# Mutating a nanobody against a bacterial toxin

Target, a bacterial toxin or one domain of it: MIANLLEVNQIKLSIQSKKNEVINFLEKLNAILCDNDFNADTDIILIRKKKKKEEEPFSTPYTLLDLDYDVSDVINRLKELTLEEYAETLIDKDDLNPPLLFVFGKELKEKQIYVKVKVKGNRRKHVLCVSFHYAKEKMSFPYA

Starting nanobody, numbered sequentially along the chain: EVQLVESGGGLVQAGGSLRLSCVASGITLNDHANAWYRQPPGNERDWVATILGDKTQYADSVKGRFTVSRDNAKNTLYLQMNSLEPEDTATYYCWDISSNIWGQGTLVTVSS

Predicted starting complex, target first:
Amino acid sequence: MIANLLEVNQIKLSIQSKKNEVINFLEKLNAILCDNDFNADTDIILIRKKKKKEEEPFSTPYTLLDLDYDVSDVINRLKELTLEEYAETLIDKDDLNPPLLFVFGKELKEKQIYVKVKVKGNRRKHVLCVSFHYAKEKMSFPYA
Amino acid sequence: EVQLVESGGGLVQAGGSLRLSCVASGITLNDHANAWYRQPPGNERDWVATILGDKTQYADSVKGRFTVSRDNAKNTLYLQMNSLEPEDTATYYCWDISSNIWGQGTLVTVSS
């Protein structure tokens, strides 16, 4: 029945959010980033996850260095995100506490930037940007 | 046709217990991420619990009192609610995250 080609059930971690759900997310994101009281020290967290050498060019630290970007540059790119740049929604296997992670692709000249972001918090909401790095593979956009 | 149907809600005294069920049809919940949310009267939906494979996670307000589980043979998600408090009064919704389908909700009222 199952010998050496055991079919392993795979947990589905990627879904496609509806257009209105992506629009609602973008509205929440911009409500934080464009607030007159916005404070980059408290209202955005940018995760700088290192990767192994062969994947280093597709890491956030590498990408920020190569672009000569600081947090304010990342904030500006996040403000520019659109429905057409939406790629997918991911279940965060390391934090099952919603919200989910929204993935966007941002075109910068001749390269795509993989952006993975969510909005967290109750009263004082903040932006958690989990990824901001060169895309390893060409991204697809269901609403383009 | 994909459908999630919650049941098991009702009126219960504080300190009591209820078990909610969410029966799925048209999809198989095995290998999916599933969650319970609740919407207190006049408020937004709040996350309660998520199950993903063998992993579970709970909102701080329900940890130790609520248990999420799934019976794959019955294609049913459960929420066991113990030591209920009036603040647990809400409409409870199940969500199959992987297919992005919500149920219609079941009302839980906890009286003092």

All structures and effects on binding here are computed estimates that have not been tested experimentally.

## Contacts across the CDR loops

True or false: with S98→R + S99→N, the nanobody binds less well than its parent, the starting design?

Prediction: True, it binds far less well, and the parent stays. In CDR3, S98 only grazes target K12, I15 and I91, while S99 has no consistent partner. The variant cannot be placed reliably on the target, and neither mutation can be blamed alone.

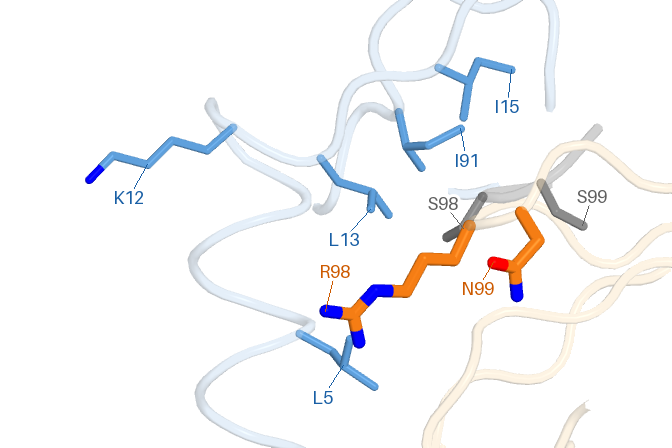
S98→R + S99→N near target K12, I15 and I91, with old side chains gray, new ones orange and target residues blue. In every panel, a dashed line is a polar contact in that particular model; only those that persist from model to model count as bonds in the text.

What does Q57→V do to binding?

Prediction: It weakens binding and is dropped. Q57 in CDR2 rests against target L96 and hydrogen-bonds to the target backbone at L96 and N97. Valine's branched, nonpolar side chain cannot form those bonds, but without a dependable pose the cause is uncertain.

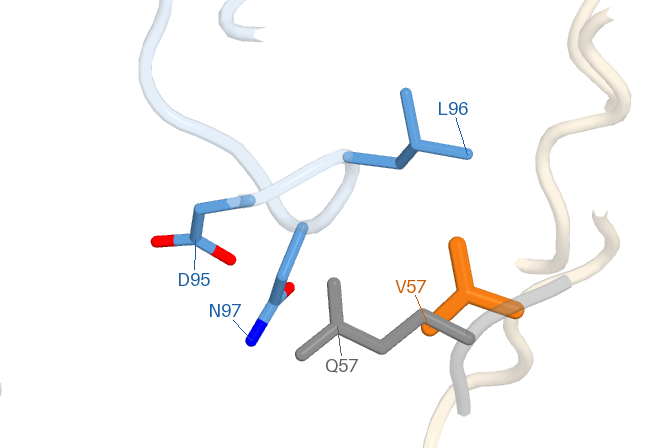
Q57→V beside target D95, L96 and N97.

Would A33→L be a gain or a loss for binding?

Prediction: A large loss, so alanine stays. The methyl group of A33 in CDR1 sits against target I91. Leucine may be too bulky for that spot, although the variant yields no trustworthy pose to show it.

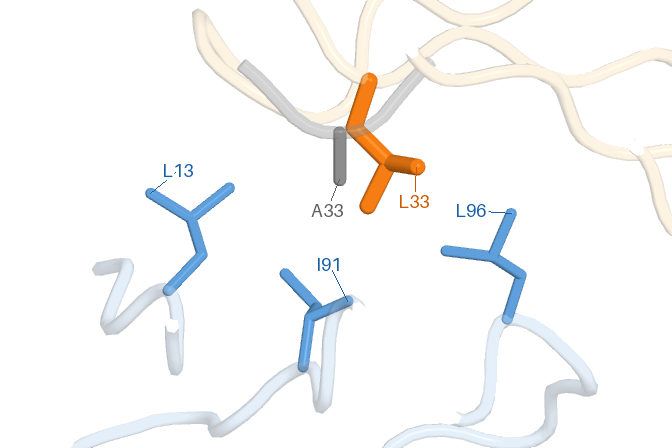
A33→L with target L13, I91 and L96.

True or false: with Q57→G, the nanobody no longer binds as well as the parent?

Prediction: False; it binds better and becomes the parent. Glycine gives up the hydrogen bonds to target L96 and N97 and only brushes L96. The nanobody shifts, bringing its I51 against target L5 and its L52 against target V8 and I91. Those bonds therefore look dispensable, and removing the side chain may allow a fit that glutamine and valine do not.

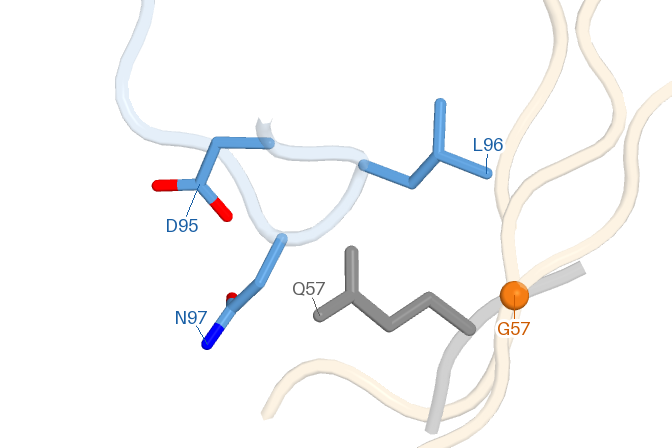
Q57→G beside target D95, L96 and N97.

What does D31→N + S98→N do to binding?

Prediction: It strengthens binding, and both mutations join G57 in the new parent. In CDR1, position 31 loses its negative charge and trades a backbone-to-backbone hydrogen bond with target K12 for packing against target Q10. N98 keeps the hydrogen bond to that lysine's backbone that S98 makes in the G57 design.

The pose moves again. Nanobody W95 and I97 reach target P99, while W47 leaves target P98, I51 leaves target L5, and T50 loses its hydrogen bond to target L96. The benefit cannot be assigned to either mutation alone.

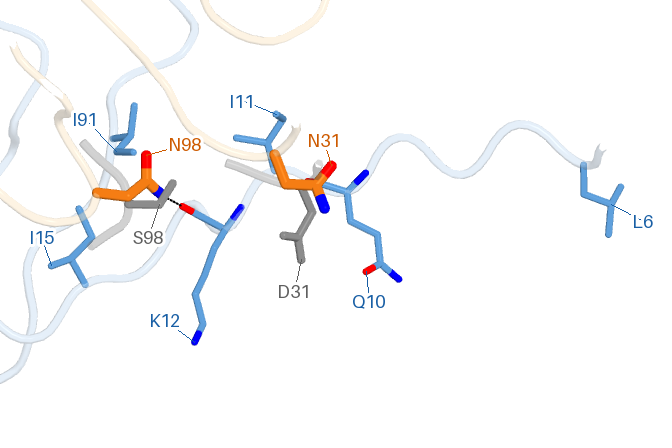
D31→N + S98→N near target Q10, K12 and I15.

## CDR3 beside target K12

Would N98→P be a gain or a loss for binding?

Prediction: A large loss, and the parent stands. Proline cannot donate a hydrogen bond to the backbone of target K12 as asparagine can, and it restricts the loop's shape. Either could matter, but no reliable pose emerges.

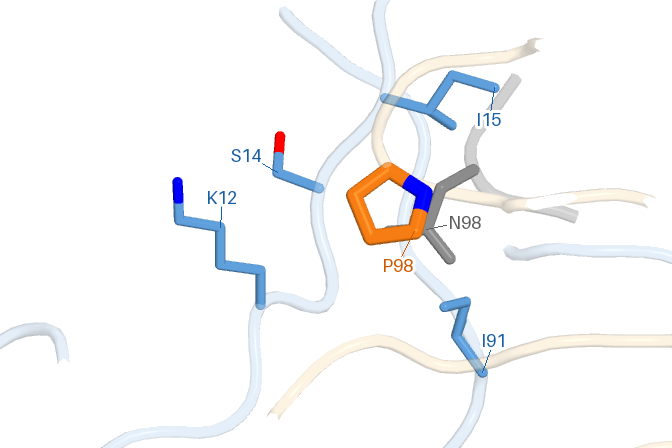
N98→P with target K12, S14, I15 and I91.

True or false: N98→R leaves the nanobody binding less well than the parent?

Prediction: True, by a wide margin, so N98 stays. Arginine can donate hydrogen bonds, but it may be too long to meet the backbone of target K12 as asparagine does, and it brings positive charge near a lysine. Where this variant sits is unresolved.

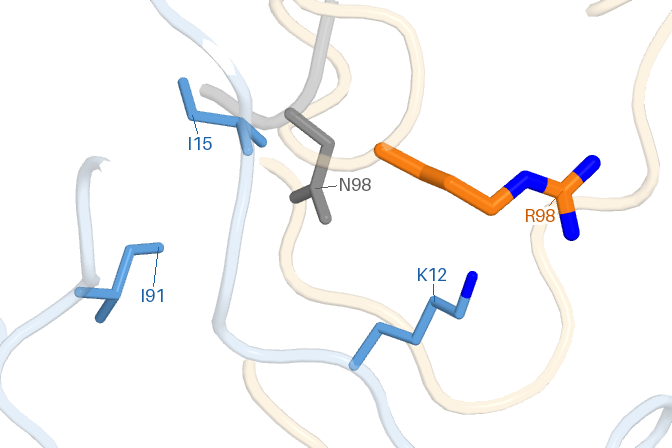
N98→R with target K12, I15 and I91.

What does N98→W do to binding?

Prediction: It greatly weakens binding and is discarded. A bulky ring replaces the small amide bonded to target K12, and the modeled placement is unreliable. Since serine and asparagine both make that bond, the site seems to suit short, polar side chains.

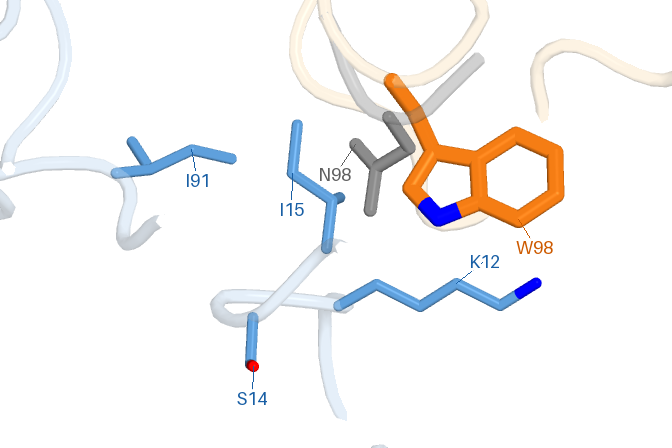
N98→W with target K12, S14, I15 and I91.

## The patch around target I91 and the surrounding loops

Would L52→I be a gain or a loss for binding?

Prediction: A large loss, so leucine stays. L52 in CDR2 lies against target I11, I91 and K93, whereas isoleucine meets target I11 and L96. In CDR3, W95 also loses target P99, and I97 loses target L100. The two side chains are equal in size, so branching closer to the backbone probably disturbs the fit.

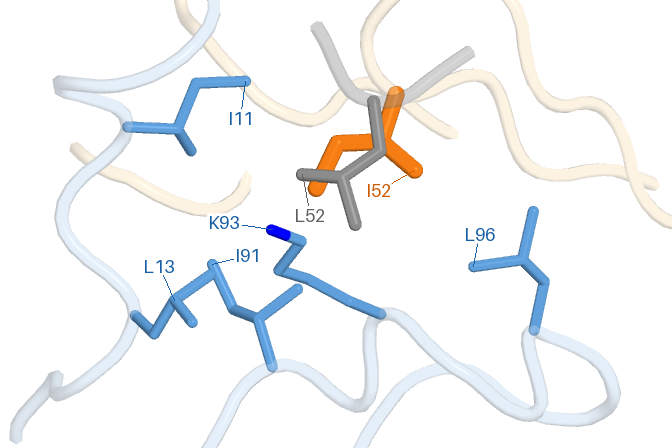
L52→I among target I11, I91, K93 and L96.

True or false: A33→L, now made alongside N31, G57 and N98, binds less well than the parent?

Prediction: True, it binds far less well and is again dropped. Leucine keeps alanine's contact with target I91 and adds target L96, but the nanobody adopts a different pose. The extra bulk may force that move, which would explain why an added contact does not help.

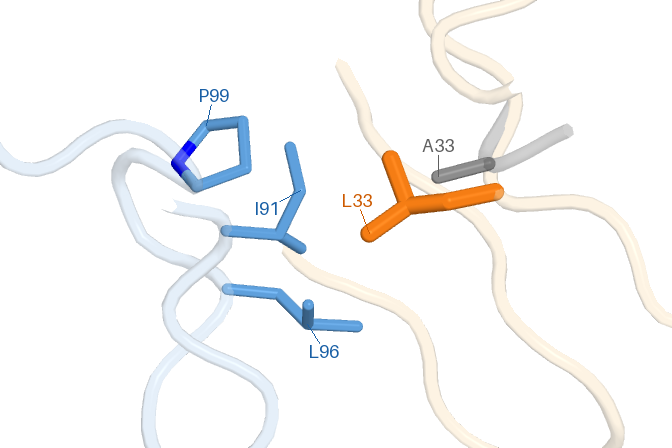
A33→L with target I91, L96 and P99.

What does G57→A + W95→F do to binding?

Prediction: It weakens binding sharply, and neither mutation is kept. Alanine presses on target L96, which glycine only skims. Phenylalanine, smaller than tryptophan, loses the hold on target P99 and L100 and finds no stable replacement.

Elsewhere, nanobody W47 swaps target L96 for P98, nanobody L52 swaps target I91 for L96, and nanobody I97 leaves target P99. Lost CDR3 packing is a plausible cause, but the added methyl at position 57 may also contribute.

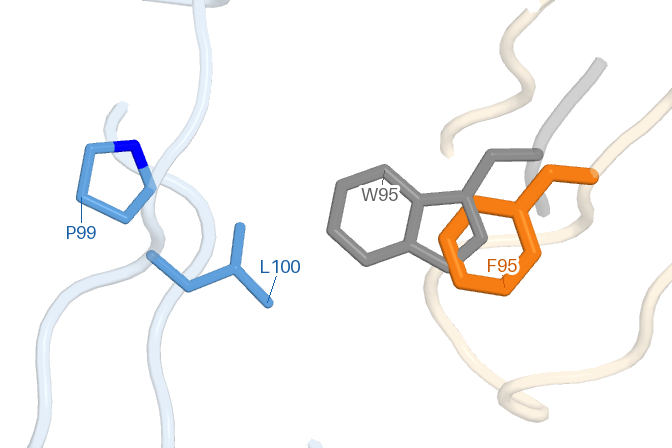
W95→F beside target P99 and L100.

Would L29→I be a gain or a loss for binding?

Prediction: Neither one; binding is about the same, and the parent keeps L29. Neither side chain makes lasting contact with the target from this CDR1 position, which probably explains why the swap is tolerated here but not at position 52.

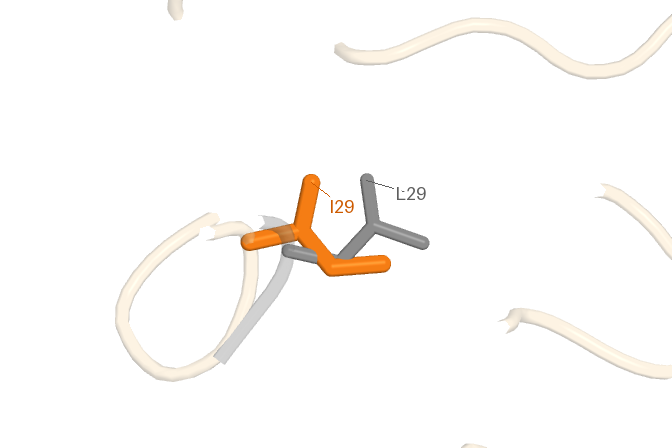
L29→I, with no target residue close enough to draw.

True or false: with L52→I + N98→F, the nanobody no longer binds as well as the parent?

Prediction: True, it binds much less well, and the pair is dropped. Position 52 keeps target K93 but exchanges target I11 and I91 for L96. F98 leans on target L13 in place of the hydrogen bond to target K12.

As the pose shifts, framework E44 gains target N24 and framework W47 gains target P98 and P99. Nanobody A33 loses target I91, and nanobody W95 and I97 lose target P99. Because L52→I is already very unfavorable alone, the share due to F98 is unclear.

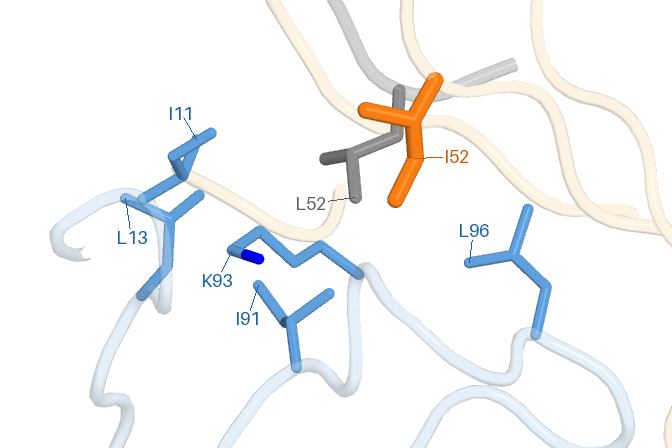
L52→I with target I11, L13, I91, K93 and L96.

What does I97→P do to binding?

Prediction: It severely weakens binding, so isoleucine stays. I97 in CDR3 nestles against target I91, P99 and L100. Proline has less reach and may bend the loop, though the variant has no credible pose to confirm this.

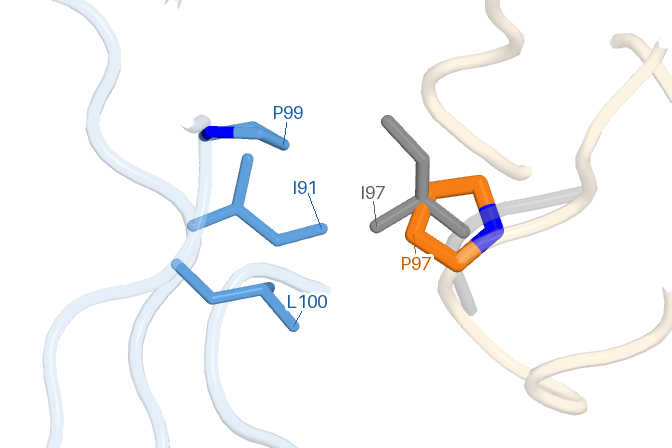
I97→P laid onto the parent's pose, near target I91, P99 and L100.

Would A33→Q be a gain or a loss for binding?

Prediction: A large loss, and the parent is unchanged. Glutamine still touches target I91, but the nanobody shifts, with its L52 gaining target L96 and its W95 losing target P99. Polar glutamine and nonpolar leucine both fare poorly, which points to size as the likely problem.

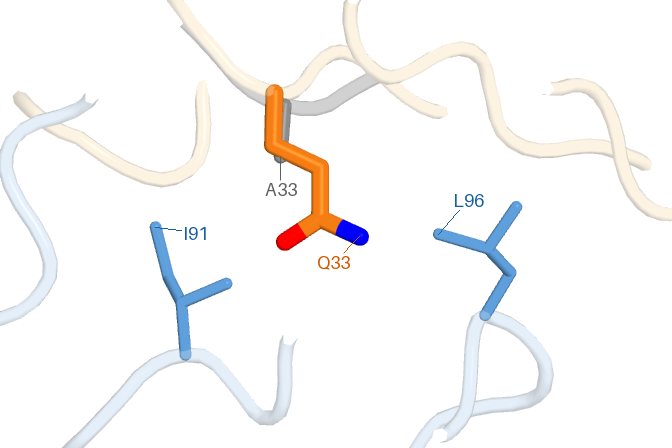
A33→Q beside target I91 and L96.

True or false: with I97→W, binding falls below that of the parent?

Prediction: True, it falls far below, and I97 is kept. Tryptophan is hydrophobic too, but may not fit where isoleucine meets target I91, P99 and L100. The variant's placement is too uncertain to read new contacts from it.

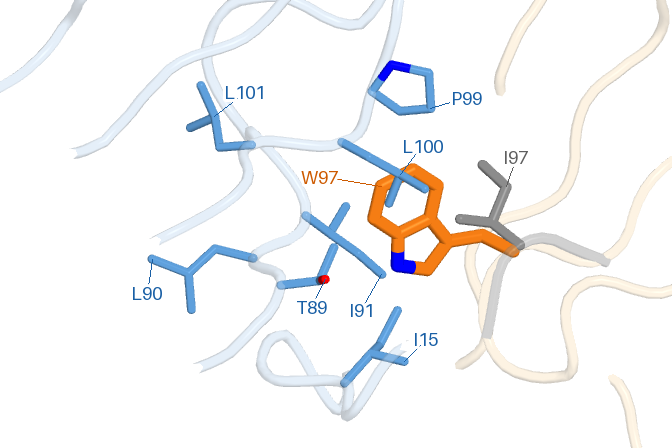
I97→W laid onto the parent's pose, near target I15, I91, P99 and L100.

## The whole interface

The best design carries D31→N + Q57→G + S98→N. It is predicted to bind far better than the starting nanobody, with moderate confidence in the modeled interface.

Its sequence: EVQLVESGGGLVQAGGSLRLSCVASGITLNNHANAWYRQPPGNERDWVATILGDKTGYADSVKGRFTVSRDNAKNTLYLQMNSLEPEDTATYYCWDINSNIWGQGTLVTVSS

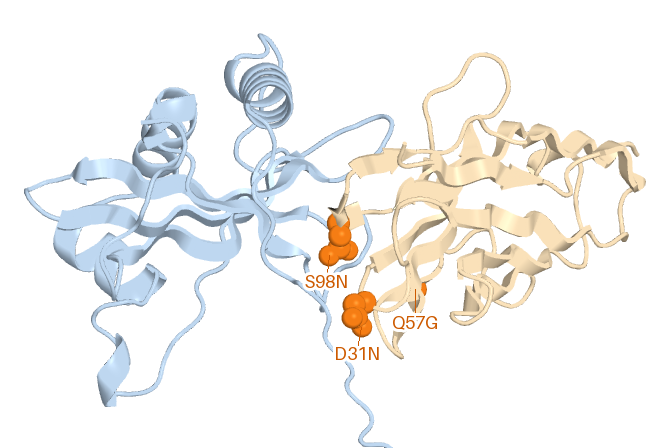
The final complex, with the target pale blue, the nanobody pale orange and side chains that differ from the start as orange spheres.

The predictions favor a closely fitted hydrophobic center. Nanobody A33, L52 and I97 gather around target I91, nanobody W95 and I97 cover target P99 and L100, and nanobody W47 and T50 rest on target L96. The preferred side chains are a small alanine at 33, leucine at 52 and isoleucine at 97, with glycine at 57. Tryptophan at 95 also looks worth keeping, though it is changed only as part of a pair.

Around that center, the models favor a short hydrogen-bond donor at 98 for the backbone of target K12, with N98 arriving together with N31, which meets target Q10. Nanobody N43, D46 and N100 hydrogen-bond to target R123, N122 and E21 respectively, although no variant tests their importance. The predictions argue against larger residues at 33, isoleucine at 52, valine at 57, and proline or bulky side chains at 97 and 98.